# A helical minibinder against a putative epoxide hydrolase

The starting design is a 64-residue, two-helix minibinder that lays its first helix across a mostly hydrophobic surface of its target, a putative epoxide hydrolase from Erythrobacteraceae.

Target: MRKPEDVVDAMIAACNARDIESALACFDEDVFYHNVPLEPVTGHAGVRAVLEPFLGAAQEVDWVVHKSVSNGVDCVMNERTDRFLMPKGWAEMPVMGVFEVKDGKISAWRDYFDLAAAKPLLEG

Starting design: SDSDRWFHYLFTYISLAIMVFQIDKMLDSAGDDDDEDDIQRLRRLRDILEALAGEAREAMKSLR

In silico complex, binder last:
């Protein structure tokens, strides 16, 4: 049985390689994916609708895991800095992630972060 | 800052992409008993949101 933290690590490695198909392979087909400041999505199509922009928007992706804990069965939590290479340099977002893992696949993923950097342009 | 604006465009793009995804799910589940005027309004809304998502994506790519 693959440990739940190894499944999550494989998914993050796929994202760092900007390999959407390998990332999708880590998820249950009915996965719940929620970037908590936004609306949730479900299924591989939902994950692709969100991950593809995250992975495709930058020249490089470097999601750095600082701490990771697991109950060894079905839950992983990690503290990350998600780094994205823009033309002028790296953009970084501190993130706390919660993952549920069932039958060797991620069945739920919730990321908590501060959306303050995405203020409406028109308020400027 | 360029980083703040980049994340702003990124999350705007993702939010619009999620709306398009949800509308596509509604359209895929539509049957013969659904109101054709509602279906056409959903298709028009989808096209507008997709165009806006495209603008956000292009703005994000052009930031320096």
């Amino acid at each position: 049985m693959r440990k739940p933290e190894d499944v999550v690590d494989a998914m993050i490695a796929a994202c760092n390689a900007r390999d959407i198909e390998s990332a999708l392979a880590c998820f249950d087909e009915d996965v719940f994916y929620h970037n908590v400041p936004l609306e949730p999505v479900t299924g591989h199509a939902g994950v692709r609708a969100v991950l593809e922009p995250f992975l495709g928007a930058a020249q490089e992706v470097d999601w750095v895991v600082h701490k990771s804990v697991s109950n060894g069965v079905d839950c992983v939590m990690n503290e990350r800095t998600d780094r994205f290479l823009m033309p002028k340099g790296w953009a970084e977002m501190p993130v706390m992630g919660v993952f549920e893992v069932k039958d060797g696949k991620i069945s739920a993923w919730r990321d908590y972060f501060d959306l303050a950097a995405a203020k409406p342009l028109l308020e400027g | 800052s360029d980083s703040d604006r980049w994340f702003h465009y990124l999350f705007t793009y993702i939010s619009l992409a999620i709306m398009v995804f949800q509308i596509d799910k509604m359209l895929d589940s539509a049957g013969d008993d659904d109101d054709e005027d509602d279906i056409q309004r959903l298709r028009r809304l989808r096209d507008i949101l997709e165009a806006l998502a495209g603008e956000a994506r292009e703005a994000m790519k052009s930031l320096r």

Early in helix 1, the binder's W6, F7 and F11 cover a patch that includes target F54, F84, M86 and M93. Binder L10, I14, I18 and F21 continue the stripe from target F54 toward L38, V50 and V41. At the ends, binder D2 forms a salt bridge with target K88, and binder K25 hydrogen-bonds to target T42.

All structures and binding changes here are computed, not measured. Each trial makes substitutions in the template, meaning the best binder so far, and is compared with it.

## The hydrophobic stripe of helix 1

I18K+F21L is predicted to impair binding severely. In the template, I18 rests against target L38, V41 and V50, while F21 covers target V41, A45 and G46. The variant cannot be placed reliably. A charge among nonpolar side chains is a plausible cause, though shrinking F21 may contribute.

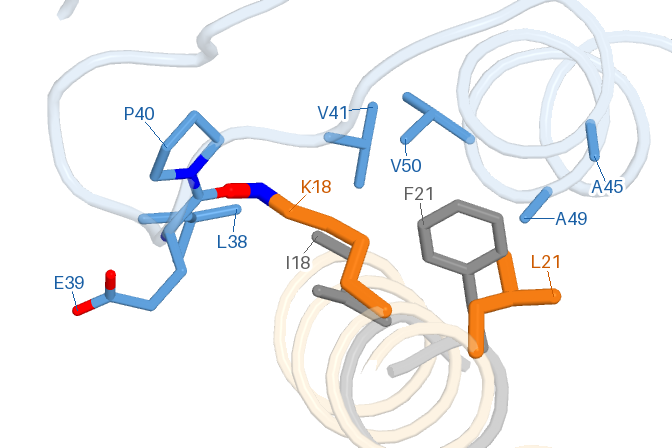
I18K+F21L near target L38, V41, A45 and V50, with old side chains gray, new ones orange and target residues blue. Here and below, any dashes link polar atoms that lie close in one sampled model; only those that persist from model to model count as bonds in the text.

The I14R+I18M pair badly compromises modelled affinity. Binder I14 normally nestles among target L38, V50, P53 and F54, and no dependable binding mode survives the change. Arginine is probably too long and polar for that spot, but its effect cannot be separated from the methionine's.

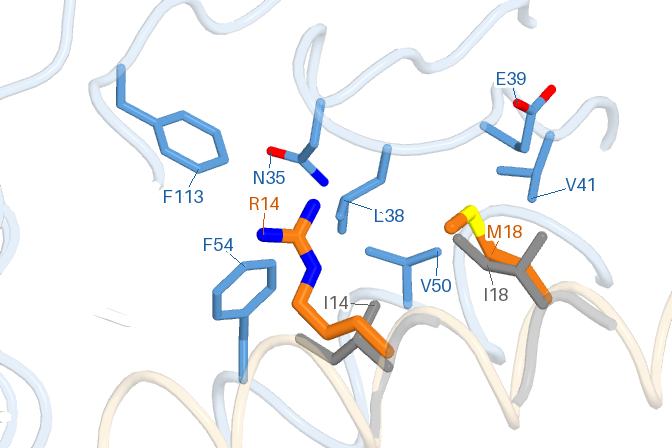
I14R+I18M overlaid on the template's pose, with target L38, V41, V50 and F54.

With Y13L+I14V, the binder is expected to bind more avidly. L13 keeps the tyrosine's contact with target P53, and V14 reaches the same target residues as isoleucine, while binder W6 loses touch with target A91. Valine preserves the branched, nonpolar character, but the contacts don't explain the gain. This becomes the template.

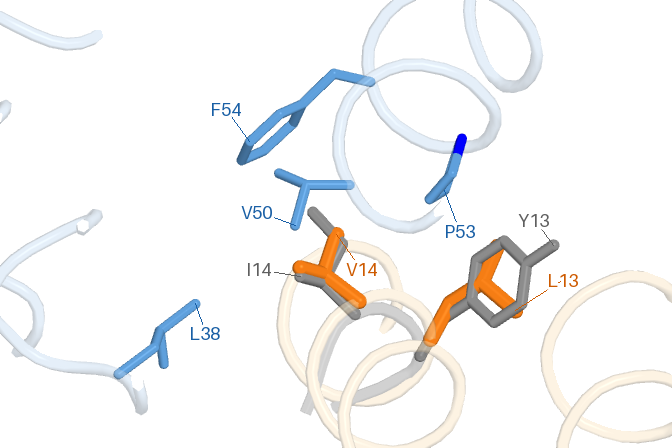
Y13L+I14V beside target L38, V50, P53 and F54.

## The aromatic patch and its neighbours

Think of W6I+L10Q as a large downgrade to predicted binding. The binder's W6 spans target A57, A58, F84 and M86, and its L10 leans on target F54. The variant has no trustworthy pose. Isoleucine likely covers too little of the tryptophan's footprint, and glutamine may be a poor partner for a phenyl ring.

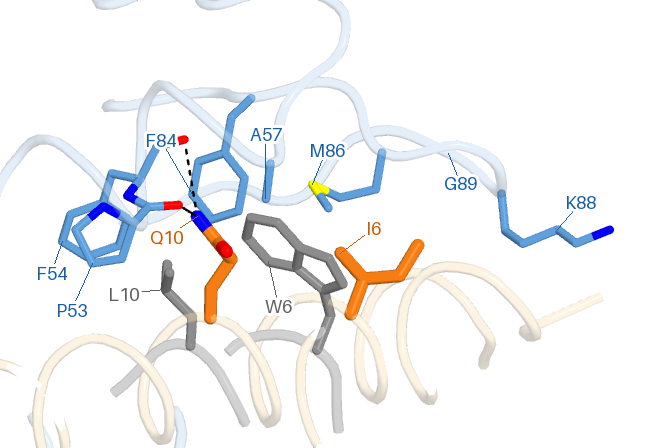
W6I+L10Q with target F54, A57, F84 and M86.

L10K+A17Q sharply impairs computed binding. It swaps the leucine against target F54 for a charged residue and enlarges an alanine that only grazes target A49. No convincing complex results, possibly because lysine would have to shed water on a nonpolar surface.

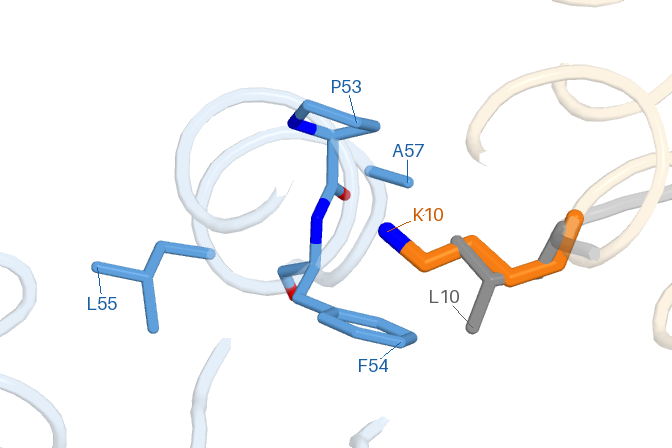
L10K overlaid on the template's pose, near target P53, F54 and A57.

The F7S+R64A substitutions cost a great deal of predicted affinity. Template F7 lies against target F84, A91, E92 and M93, and the binder's terminal R64 against target P87. The variant's placement is uncertain. I suspect the cavity left by serine, although both positions lose bulk.

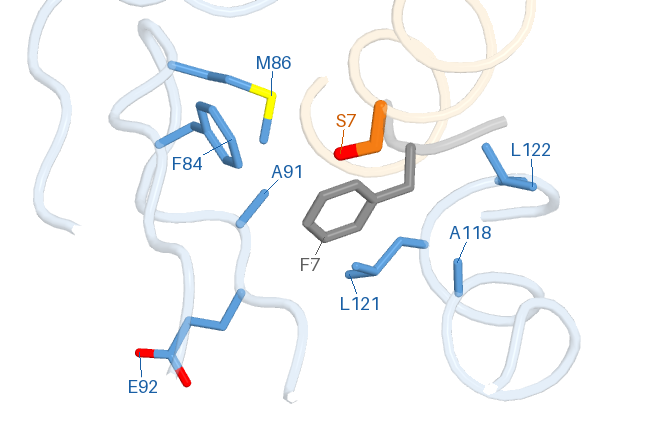
F7S near target F84, M86, A91 and E92.

## Around target L38 and P87

With I18K+R64M, the binder is predicted to bind far less avidly. In this template, I18 touches target L38, E39, V41 and V50, and lysine again comes with no reliable pose. The target's acidic E39 apparently offers no rescue, though the change beside target P87 clouds the reading.

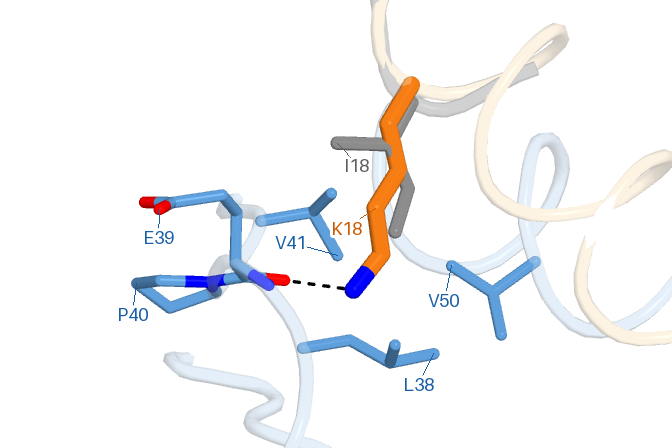
I18K among target L38, E39, V41 and V50.

Think of S15E+R64N as an upgrade to modelled binding. Where serine only brushes target L38, E15 makes proper contact, and N64 stays against target P87. Glutamate's methylenes may supply packing while its charge stays exposed. Removing arginine might also ease repulsion near target K88, but neither effect is isolated. Both substitutions carry forward.

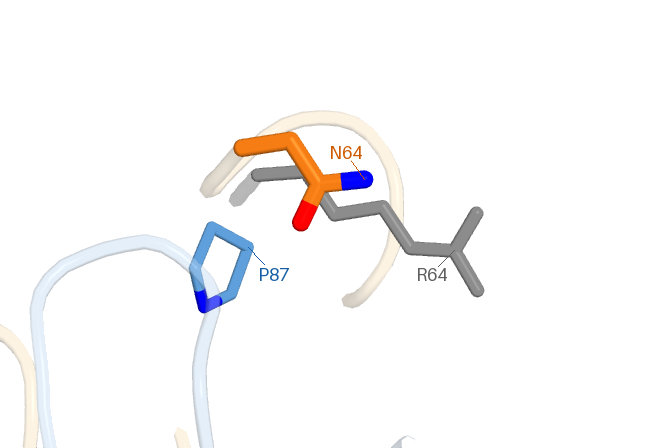
R64N beside target P87.

V14A+I18L greatly weakens predicted binding. Together, the original side chains cover target L38, V41, V50, P53 and F54, and the variant finds no well-defined position. Staying nonpolar seems insufficient: alanine may leave a gap, and leucine branches differently from isoleucine.

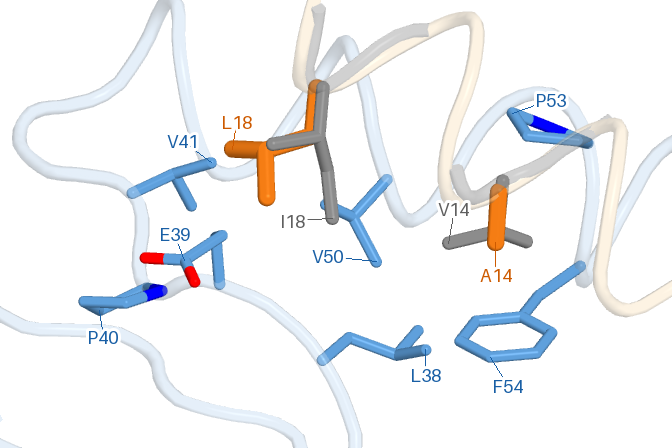
V14A+I18L overlaid on the template's pose, with target L38, V41, V50 and F54.

## The start of helix 1 and its surroundings

The S1N+F7E pair severely compromises computed affinity. Binder S1 has no persistent target contact, so suspicion falls on putting a carboxylate where the ring meets target F84 and M93. With no credible pose for the variant, that remains an inference.

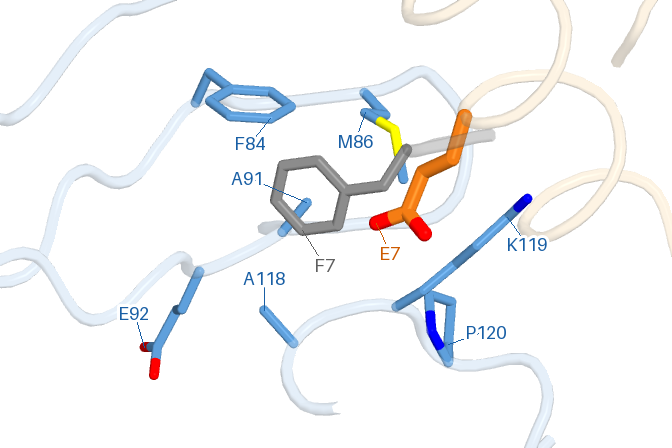
F7E near target F84, A91, E92 and A118.

With D4S+F7Y, expect far weaker binding in the model. Y7 keeps target A91, reaches A118 and hydrogen-bonds to the E92 backbone, but gives up F84 and M93. Binder V14 also loses target V50, while position 4 stays peripheral. Accommodating the hydroxyl may pull the ring off its hydrophobic seat.

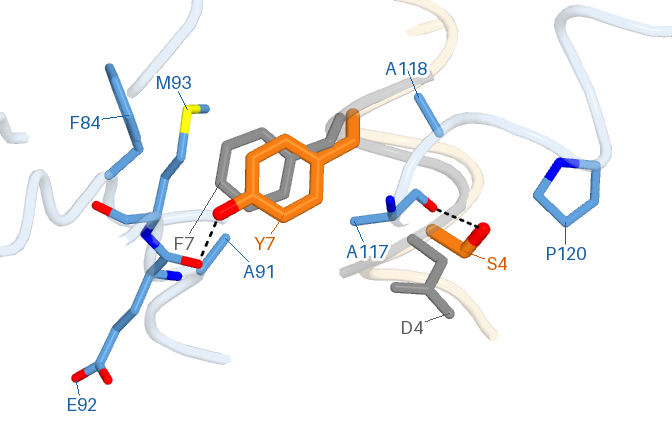
D4S+F7Y with target F84, E92, M93, A118 and P120.

Think of S3I+N64R as roughly neutral for predicted binding. I3 settles against target M86 and A91, which serine hardly reaches, while R64 puts a positive charge near target K88. A gain and a penalty may cancel, or both may be small. The template stays unchanged.

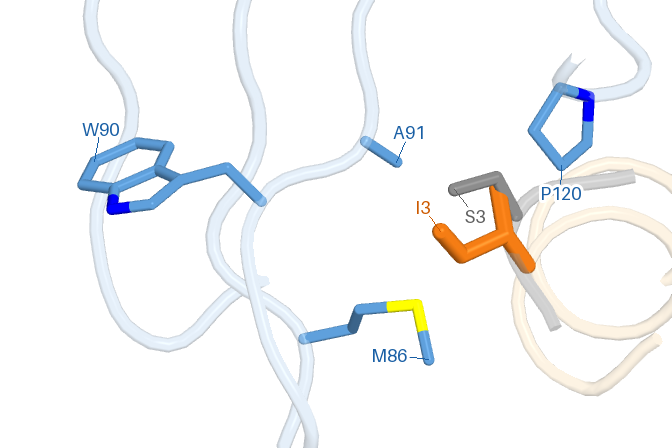
S3I beside target M86, W90 and A91.

D2L+L63R heavily impairs modelled binding. L2 cannot keep the salt bridge to target K88, and R63 loses the leucine's glancing contact with that lysine. Binder L10 gains target P53, but binder V14 loses target L38. Removing an acid and adding a base near a target lysine plausibly worsens the electrostatics.

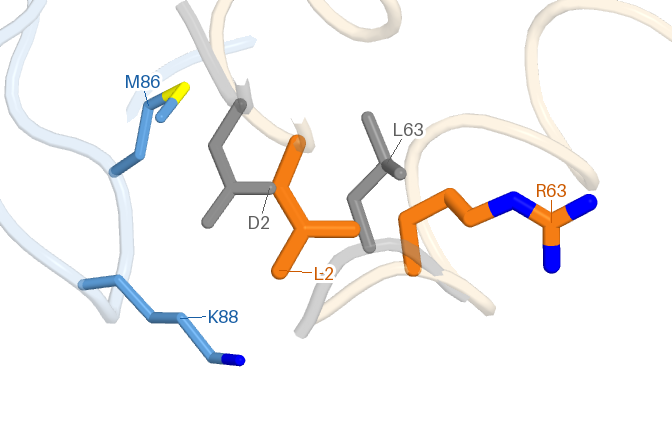
D2L+L63R with target M86 and K88.

The F7M+A17Q substitutions leave predicted affinity about the same. M7 retains the phenylalanine's partners and adds target A118, as a flexible hydrophobe might. Q17 contacts target A49 and P53 and hydrogen-bonds to the A49 backbone and to target E52, which also gains a salt bridge from binder R57. The extra contacts bring no net benefit, so the template stands. Tolerance of A17Q here does point toward L10K as the earlier problem.

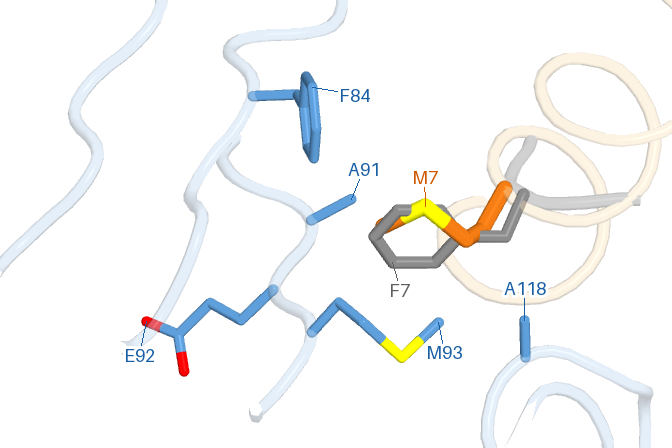
F7M among target F84, A91, E92, M93 and A118.

With L10Y+L63E, the binder is expected to hold the target much less tightly. Template L10 sits against target F54, whereas L63 only skims target K88. The variant cannot be positioned with confidence, perhaps because tyrosine is too bulky for the leucine's place.

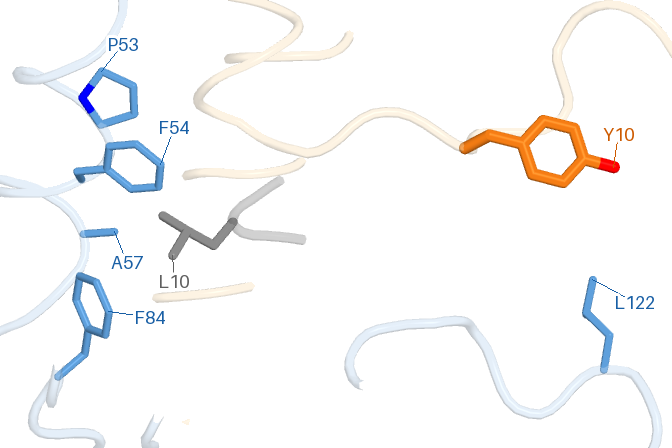
L10Y overlaid on the template's pose, near target P53, F54, A57 and F84.

Think of S3I+F7Q as about neutral for computed binding. Q7 leaves the phenylalanine's site, hydrogen-bonds to the backbone of target A117 and A118, and contacts A118 and P120. I3 covers target M86, G89, W90 and A91. Binder D4, R5 and H8 pick up target P120, L122 and K119, respectively, while binder F11 loses target L115 and binder V14 loses target L38 and V50. This looks like an even trade of contacts, and it is not carried forward.

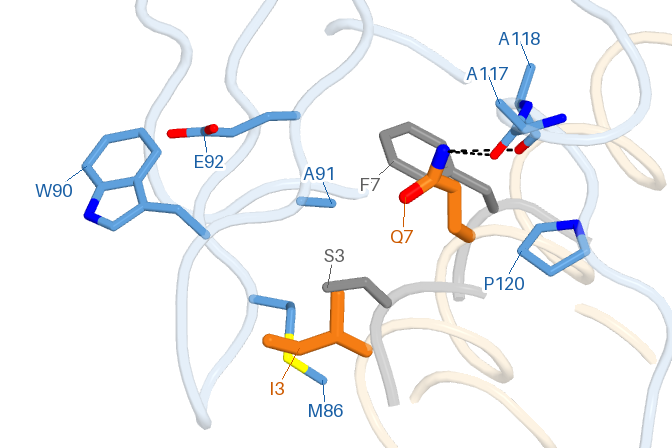
S3I+F7Q with target M86, W90, A117, A118 and P120.

W6L+H8I is predicted to impair binding badly. Binder H8 scarcely meets target A118, but W6 covers target A57, A58, F84 and M86, and the variant has no reliable placement. As with isoleucine, leucine probably cannot replace the broad indole surface.

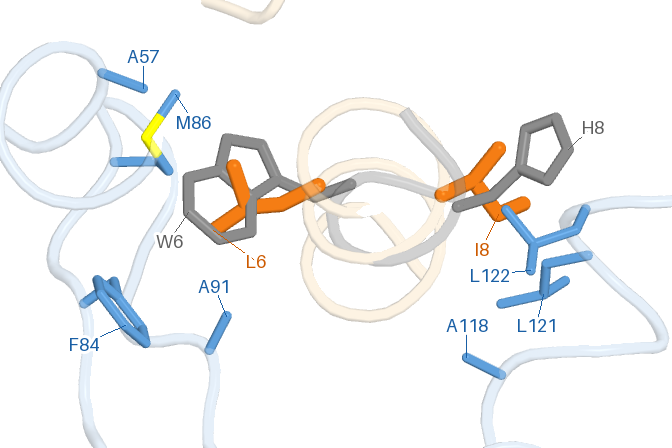
W6L+H8I near target A57, F84, M86 and A118.

## The whole interface

The best design carries Y13L+I14V+S15E+R64N. It is predicted to bind far better than the starting design, with a confidently modelled interface.

Final design: SDSDRWFHYLFTLVELAIMVFQIDKMLDSAGDDDDEDDIQRLRRLRDILEALAGEAREAMKSLN

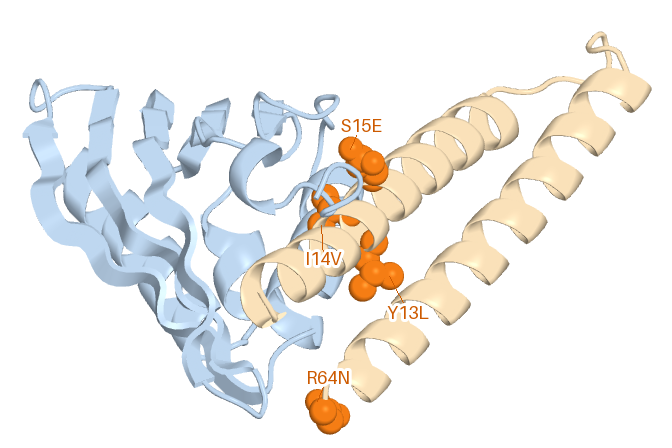
The final complex, with the target pale blue, the binder pale orange and side chains changed from the start as orange spheres.

The predictions favor a continuous hydrophobic face on helix 1. On the binder, that means a broad aromatic at 6, leucine at 10, and beta-branched residues such as V14 and I18, supported by F11 and F21. Substitutions came in pairs, so these individual preferences are inferred, and F11's role rests on contacts alone.

Binder position 7 suits phenylalanine and accepts methionine alongside A17Q. Glutamine breaks even alongside S3I, with rearranged contacts, whereas variants carrying serine, glutamate or tyrosine fare much worse. Around the rim, the favored binder keeps D2 paired with target K88 and K25 bonded to target T42, with leucine at 13, E15 against target L38 and a neutral N64 by target P87.

The predictions argue against charges at binder positions 7, 10, 14 and 18, against shrinking W6, and against trading away the acid near target K88. Even nonpolar swaps deserve caution along the stripe, where shape appears to matter along with hydrophobicity.